Mutating a minibinder against Mediator subunit 22

The starting design was an 83-residue minibinder whose three helices lay against the helices of its target, Mediator of RNA polymerase II transcription subunit 22 from the suzukii subgroup. Helix 1 ran along the target from A55 to M73. Helices 2 and 3 covered the nonpolar patches around target F30 and M120, with arginines meeting nearby acidic residues. All structures and effects on binding described here were computed, not measured.

Target sequence: MANTPQAKHALLMSFKSQLSADVSSMLVNFEEILKMACRDRNGQIQETTQYEIDALEMQVRAANVVRAADSLMKLVNDLKEYHILNDFPGIDEELKKNCELLQAKTVEYDEKIGKLAQDMADELVALEEEFYEYGSRNLD

Starting binder sequence: DDDDDDRDDRQRRAEAAARRRPAAPLRAALAAVAGRGGGSPATEVLVLMLRLLIRAITSPDDERRRRFAEILLRWLRRFAEII

This is the structural model for those sequences.
């Protein structure tokens, strides 16, 4: 029963929905952590109660980020395993076309995510060089 | 007279408090993500995001924190658009 074409199509749609939910959860928690970290204090004496409230929220948001990342990595792994399982001989022509489309999407995602990772790494290097110059100052 | 010493102490406390922001859960998450992914592009994106997030929450400099936050939010938006 779980191997029918309708069940496999429903599983594929579920993967995409769950991936989007995991990314949205990570985005929300990242935004809240960043809002907390960038809250303007204006040099005022920080209240101990407010510091403790922020620390507790940070811990909760960090745990939520871990949970979303773990779920995301599991879903990505499941997608790759689904691709492998559908490479059996004797597959119906309609299922074979769907598997080829999924394979093409998987390659497309890996290429786009790989380019993003490279852009992020390059930007981080440039950012660290900028702050190194500010931190050391050009004293000459 | 005594005000100058109090201001320096407050600045040192603020910097120490920023360093004590709870980065430990994020560092544990970074280690877990790095260990699971085996170098896939998605894992590398998550690792880089966590590294920048940790730097943002531990930075005592408001300008650096804002800068890290802007960059991280842009990375998150691009990642969400791909998925």

1. The first step combined R36→W and F79→E. Binder R36, in helix 1, had formed a salt bridge with target D70 and rested on M73; F79, in helix 3, had packed against target V23, I113 and L116. The pair was predicted to be very harmful, and no reliable pose emerged. Removing a salt bridge and placing a charge among nonpolar side chains could each have contributed.

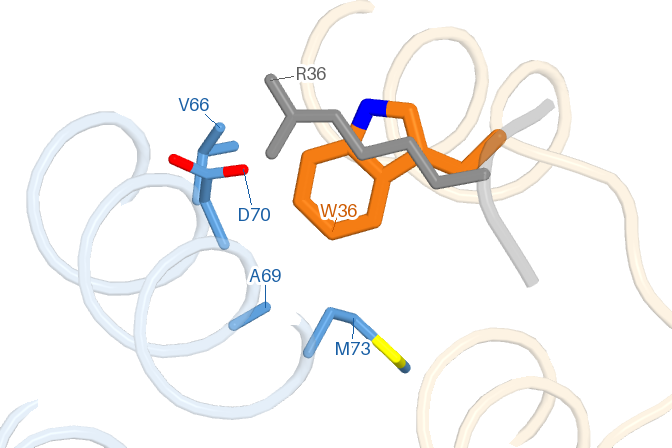
R36→W near target D70 and M73, with the old side chain gray, the new one orange and target residues blue. Each close-up shows one of several predicted models, with close polar atoms joined by dashes; some don't hold up in repeat predictions, and the text doesn't count them.

2. The starting design next received A17→V, L26→E and I57→A. Binder A17 had no lasting contact, L26 touched target A62, and I57 touched target A37 and M58. Affinity was expected to fall sharply, and the binder could not be placed with confidence. A carboxylate at the nonpolar position 26 was a plausible cause, though not an isolated one.

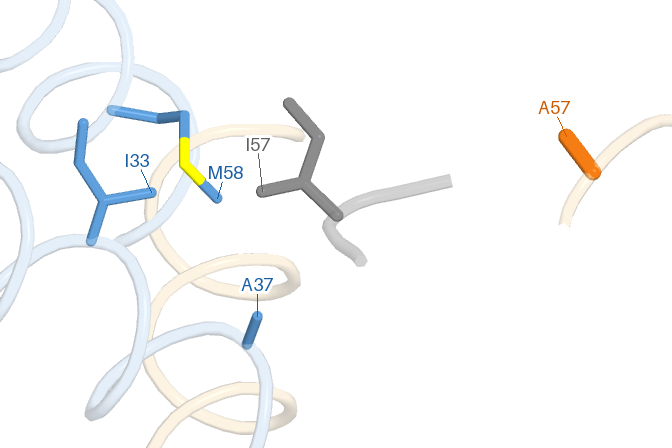
I57→A, laid onto the earlier pose, with target I33, A37 and M58.

3. P22→V and L73→R changed a helix 1 proline lying on target A55 and M58 and a helix 3 leucine lying on target E31 and L34. This step was computed to be favorable and gave the best design so far. V22 added target D54, binder A18 reached target Y51, and R73 kept the leucine's contacts while forming a salt bridge with E31. Charge pairing and a restored backbone NH in helix 1 may both have helped.

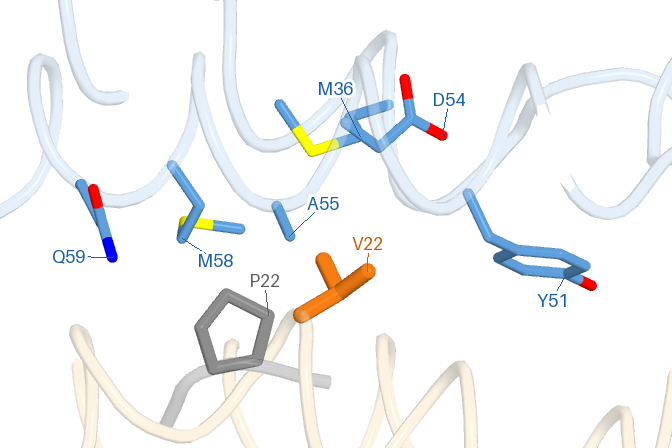
P22→V beside target D54, A55 and M58.

4. R64→L replaced a binder arginine resting on target F131, while R73→L reverted the one paired with target E31. The variant was expected to be a weaker binder. L64 still touched F131, but L73 retained only L34. Together with step 3, this suggested that the bridge to E31 was useful, although position 73 never changed alone.

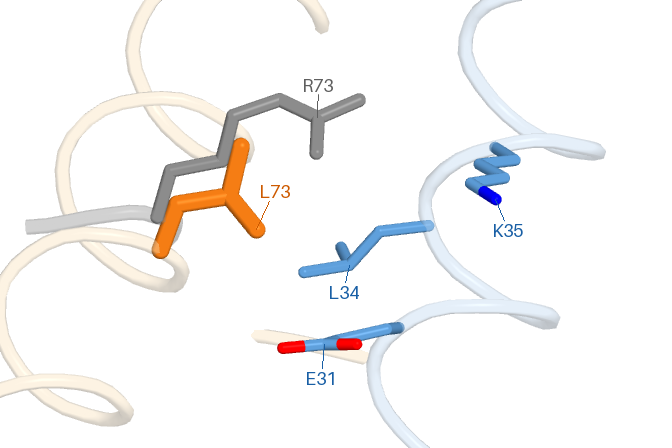
R73→L with target E31, L34 and K35.

5. L46→F and L72→W enlarged two binder leucines, the first touching target M26, F30 and A69, the second target L34. The mutations were predicted to be strongly harmful. F46 touched target M26 and L72, W72 spread across target F30, E31 and L34, and helix 1 rearranged its contacts. The rings may have been too bulky for this closely packed region.

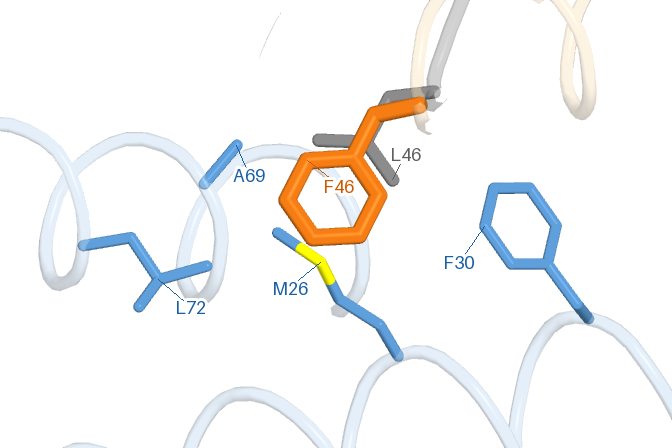
L46→F among target M26, F30, A69 and L72.

6. This step joined E15→Q, R74→Y and A80→V. Binder E15 had hydrogen-bonded to target Y51, R74 had paired with target E123, and A80 had grazed target L27. The combination was expected to reduce affinity. Q15 kept a hydrogen bond to Y51, now involving backbone, and V80 packed on L27, but Y74 had no stable partner. The lost salt bridge was a likely cost.

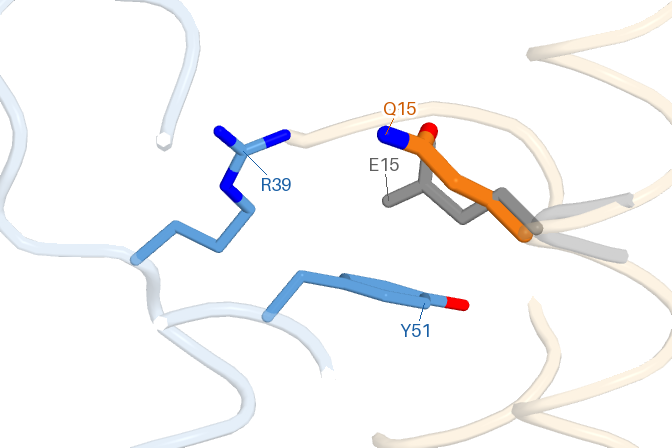
E15→Q near target R39 and Y51, with the old binder laid onto the new pose.

7. L52→I, L53→M and R78→L were made together. Binder L52 had brushed target L124, L53 had sat against target F30, I33 and L34, and R78 had touched target L116 and paired with D119. The result was computed to be highly unfavorable. The pose shifted: I52 lost contact, M53 exchanged I33 and L34 for V65, and L78 kept only L116. Both altered packing and the missing charge pair may have mattered.

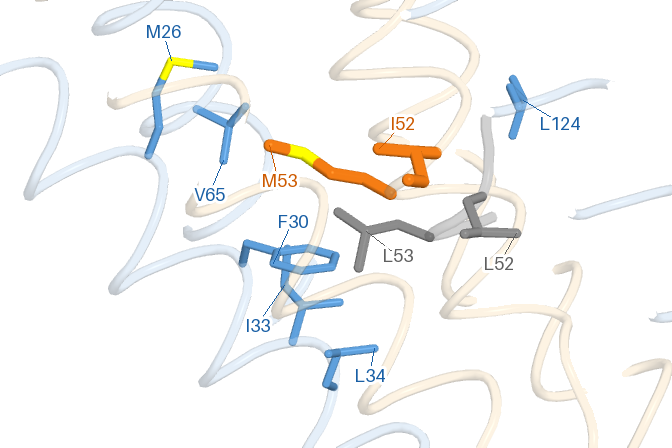
L53→M and L52→I with target F30, I33, L34, V65 and L124.

8. R36→Q and F79→Y altered the binder arginine on target D70 and M73 and the phenylalanine on target I113 and L116. A weaker binder was expected. Q36 only skimmed M73, and Y79 held L116 alone. As in step 1, the loss of a positive charge could not be separated from added polarity at a nonpolar site.

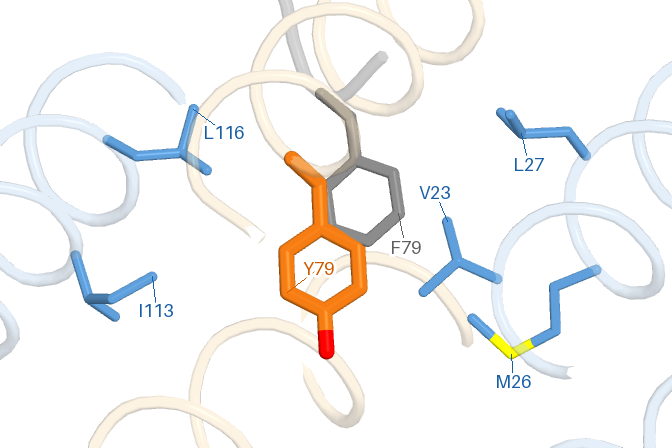
F79→Y near target V23, I113 and L116.

9. E15→Q was tried again, now with L76→M. Binder E15 had bonded to target Y51, and L76 had packed on target L27 and F30. The pair was predicted to be harmless, with no clear gain, and was not kept. Both new residues preserved those contacts, as their similar chemistry would suggest. This made Q15 a less likely culprit in step 6.

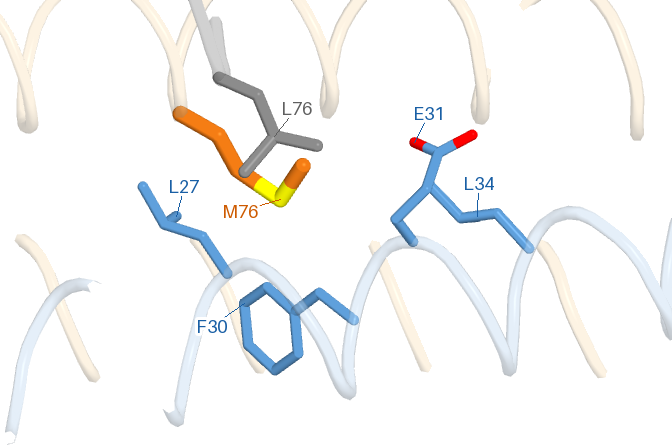
L76→M against target L27 and F30.

10. L52→M and W75→N changed a helix 2 leucine at the edge of target L124 and a helix 3 tryptophan that touched target M120 and hydrogen-bonded to E123. The step was expected to enhance affinity, and it became the best design so far. M52 packed on M120 and L124, while N75 kept the tryptophan's contacts and added L116. Binder R51 also reached L124. The smaller residue at 75 may have made room for the flexible methionine.

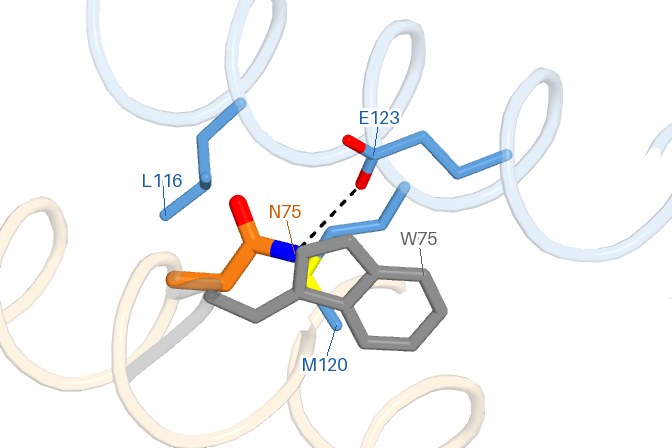
W75→N with target L116, M120 and E123.

11. Next came M49→I and I57→N, both in helix 2. Binder M49 had spanned target F30 and M120, and I57 had touched target I33, M36, A37 and M58. Predicted affinity was about unchanged, and neither mutation was retained. I49 kept only F30, and N57 only A37. Those lost contacts were apparently dispensable or offset by small gains elsewhere.

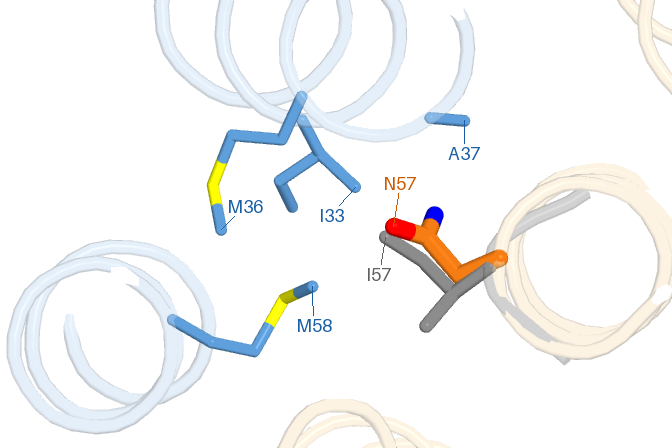
I57→N near target I33, M36, A37 and M58.

12. E15→L removed the binder's hydrogen-bonding group at target Y51, and M52→R replaced the methionine on target M120 and L124. The combination was predicted to be severely harmful and yielded no trustworthy pose. Burying a charge against that nonpolar patch was a likely problem, though L15 may have shared the blame.

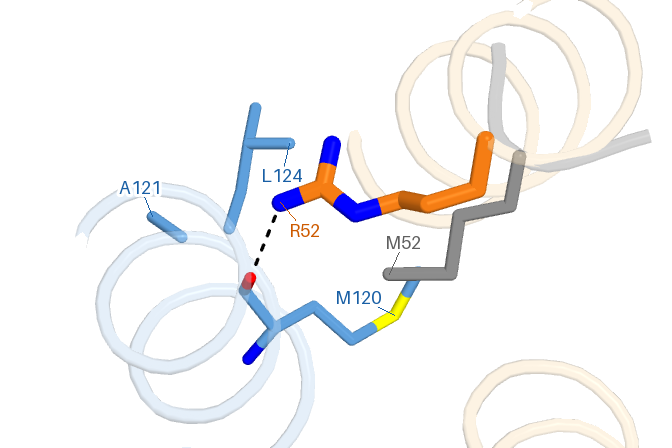
M52→R beside target M120, A121 and L124.

13. R36→Y and R55→K replaced binder arginines paired with target D70 and E128, respectively. This was computed to be unfavorable. Y36 rested on target M73 without a salt bridge, and K55 scarcely reached E128. Lysine preserved the charge but perhaps lacked the length and geometry of arginine.

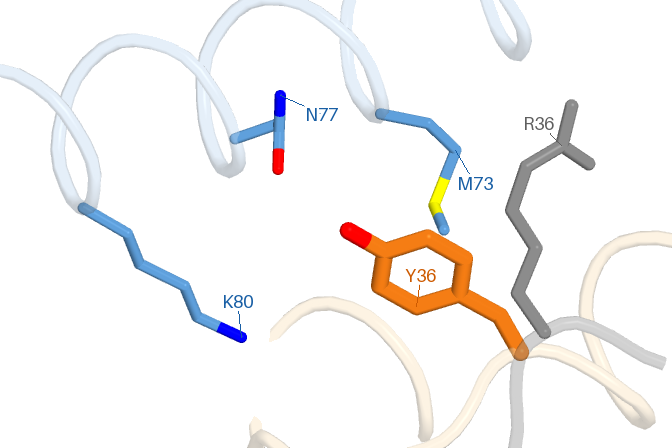
R36→Y near target M73, N77 and K80, with the old binder laid onto the new pose.

14. R19→V and A80→L were then combined. Binder R19 had packed on target Y51, close to the like charge of target R41; A80 had lightly touched target L27. The mutations were expected to reduce affinity. V19 made no persistent contact, and L80 packed on target V23. Losing the Y51 contact may have outweighed any relief of repulsion, or the larger residue at 80 may have fitted poorly.

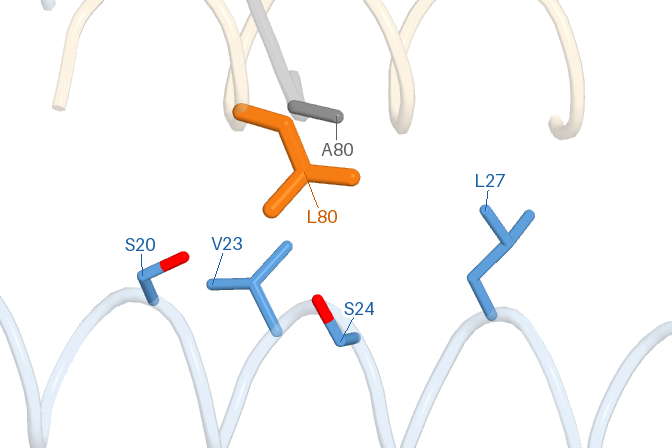
A80→L near target V23 and L27.

15. E15→D shortened the binder side chain on target Y51, and N75→W reverted the asparagine touching target L116, M120 and E123. The variant was expected to be a weaker binder. D15 kept its hydrogen bond but lost its packing. W75 still met M120 and E123, yet binder M52 lost both M120 and L124, supporting the idea that tryptophan crowded out the methionine.

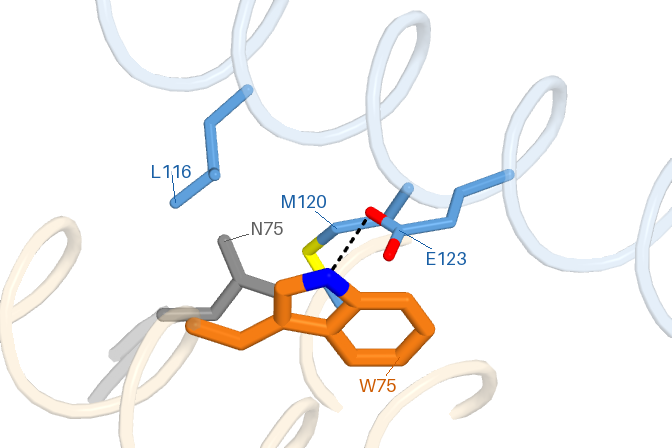
N75→W with target L116, M120 and E123.

16. L46→V, S59→T and F68→Y were introduced together. Binder L46 had touched target M26 and F30, the loop residue S59 had no regular partner, and F68 had lain on target L127 and F131. The step was predicted to be helpful and was kept. V46 touched only M26, T59 stayed clear of the target, and Y68 retained its packing while hydrogen-bonding to target E128. That bond offered a plausible explanation, though no mutation was tested alone.

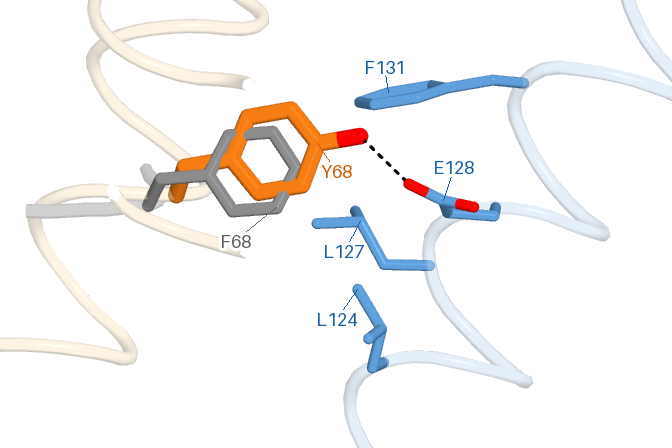
F68→Y with target L124, L127, E128 and F131.

The design from step 16 was the best overall. It carried P22→V, L46→V, L52→M, S59→T, F68→Y, L73→R and W75→N, had a confidently modelled interface, and was expected to be a much stronger binder than the starting design.

Final binder sequence: DDDDDDRDDRQRRAEAAARRRVAAPLRAALAAVAGRGGGSPATEVVVLMLRMLIRAITTPDDERRRRYAEILRRNLRRFAEII

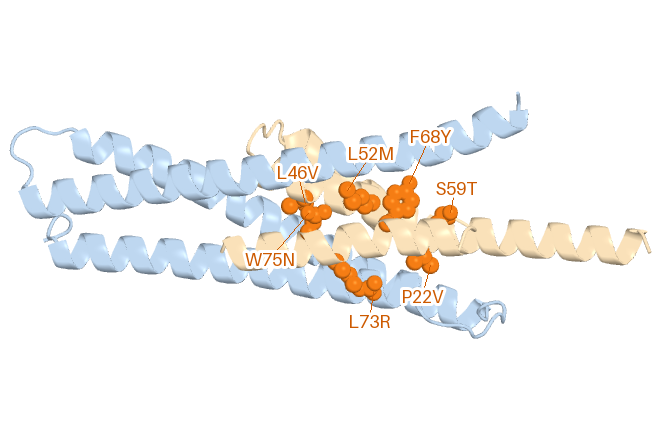
The final complex, with the target pale blue, the binder pale orange and side chains that differ from the start shown as orange spheres.

For this target, the predictions favored a nonpolar center of modest side chains: binder V46 on target M26, and L53, L72 and L76 around target F30 and L34. On the other patch they favored F79 against target I113 and L116, and M52 on target M120 and L124 with the small N75 nearby. Around that center, they favored binder arginines at 36, 55, 74 and 78, facing target D70, E128, E123 and D119, along with tyrosine at 68 and a glutamate or glutamine at 15 to meet target Y51. Valine at 22 and arginine at 73 were favored as a pair, although the bridge from R73 to target E31 was absent from the final model.

Binder positions 49, 57 and 76 appeared to tolerate some change. The predictions argued against charges at 26, 52 or 79, large rings at 46, 72 or 75, and giving up the outer salt bridges. Because every step combined mutations, these single-position preferences remained inferences.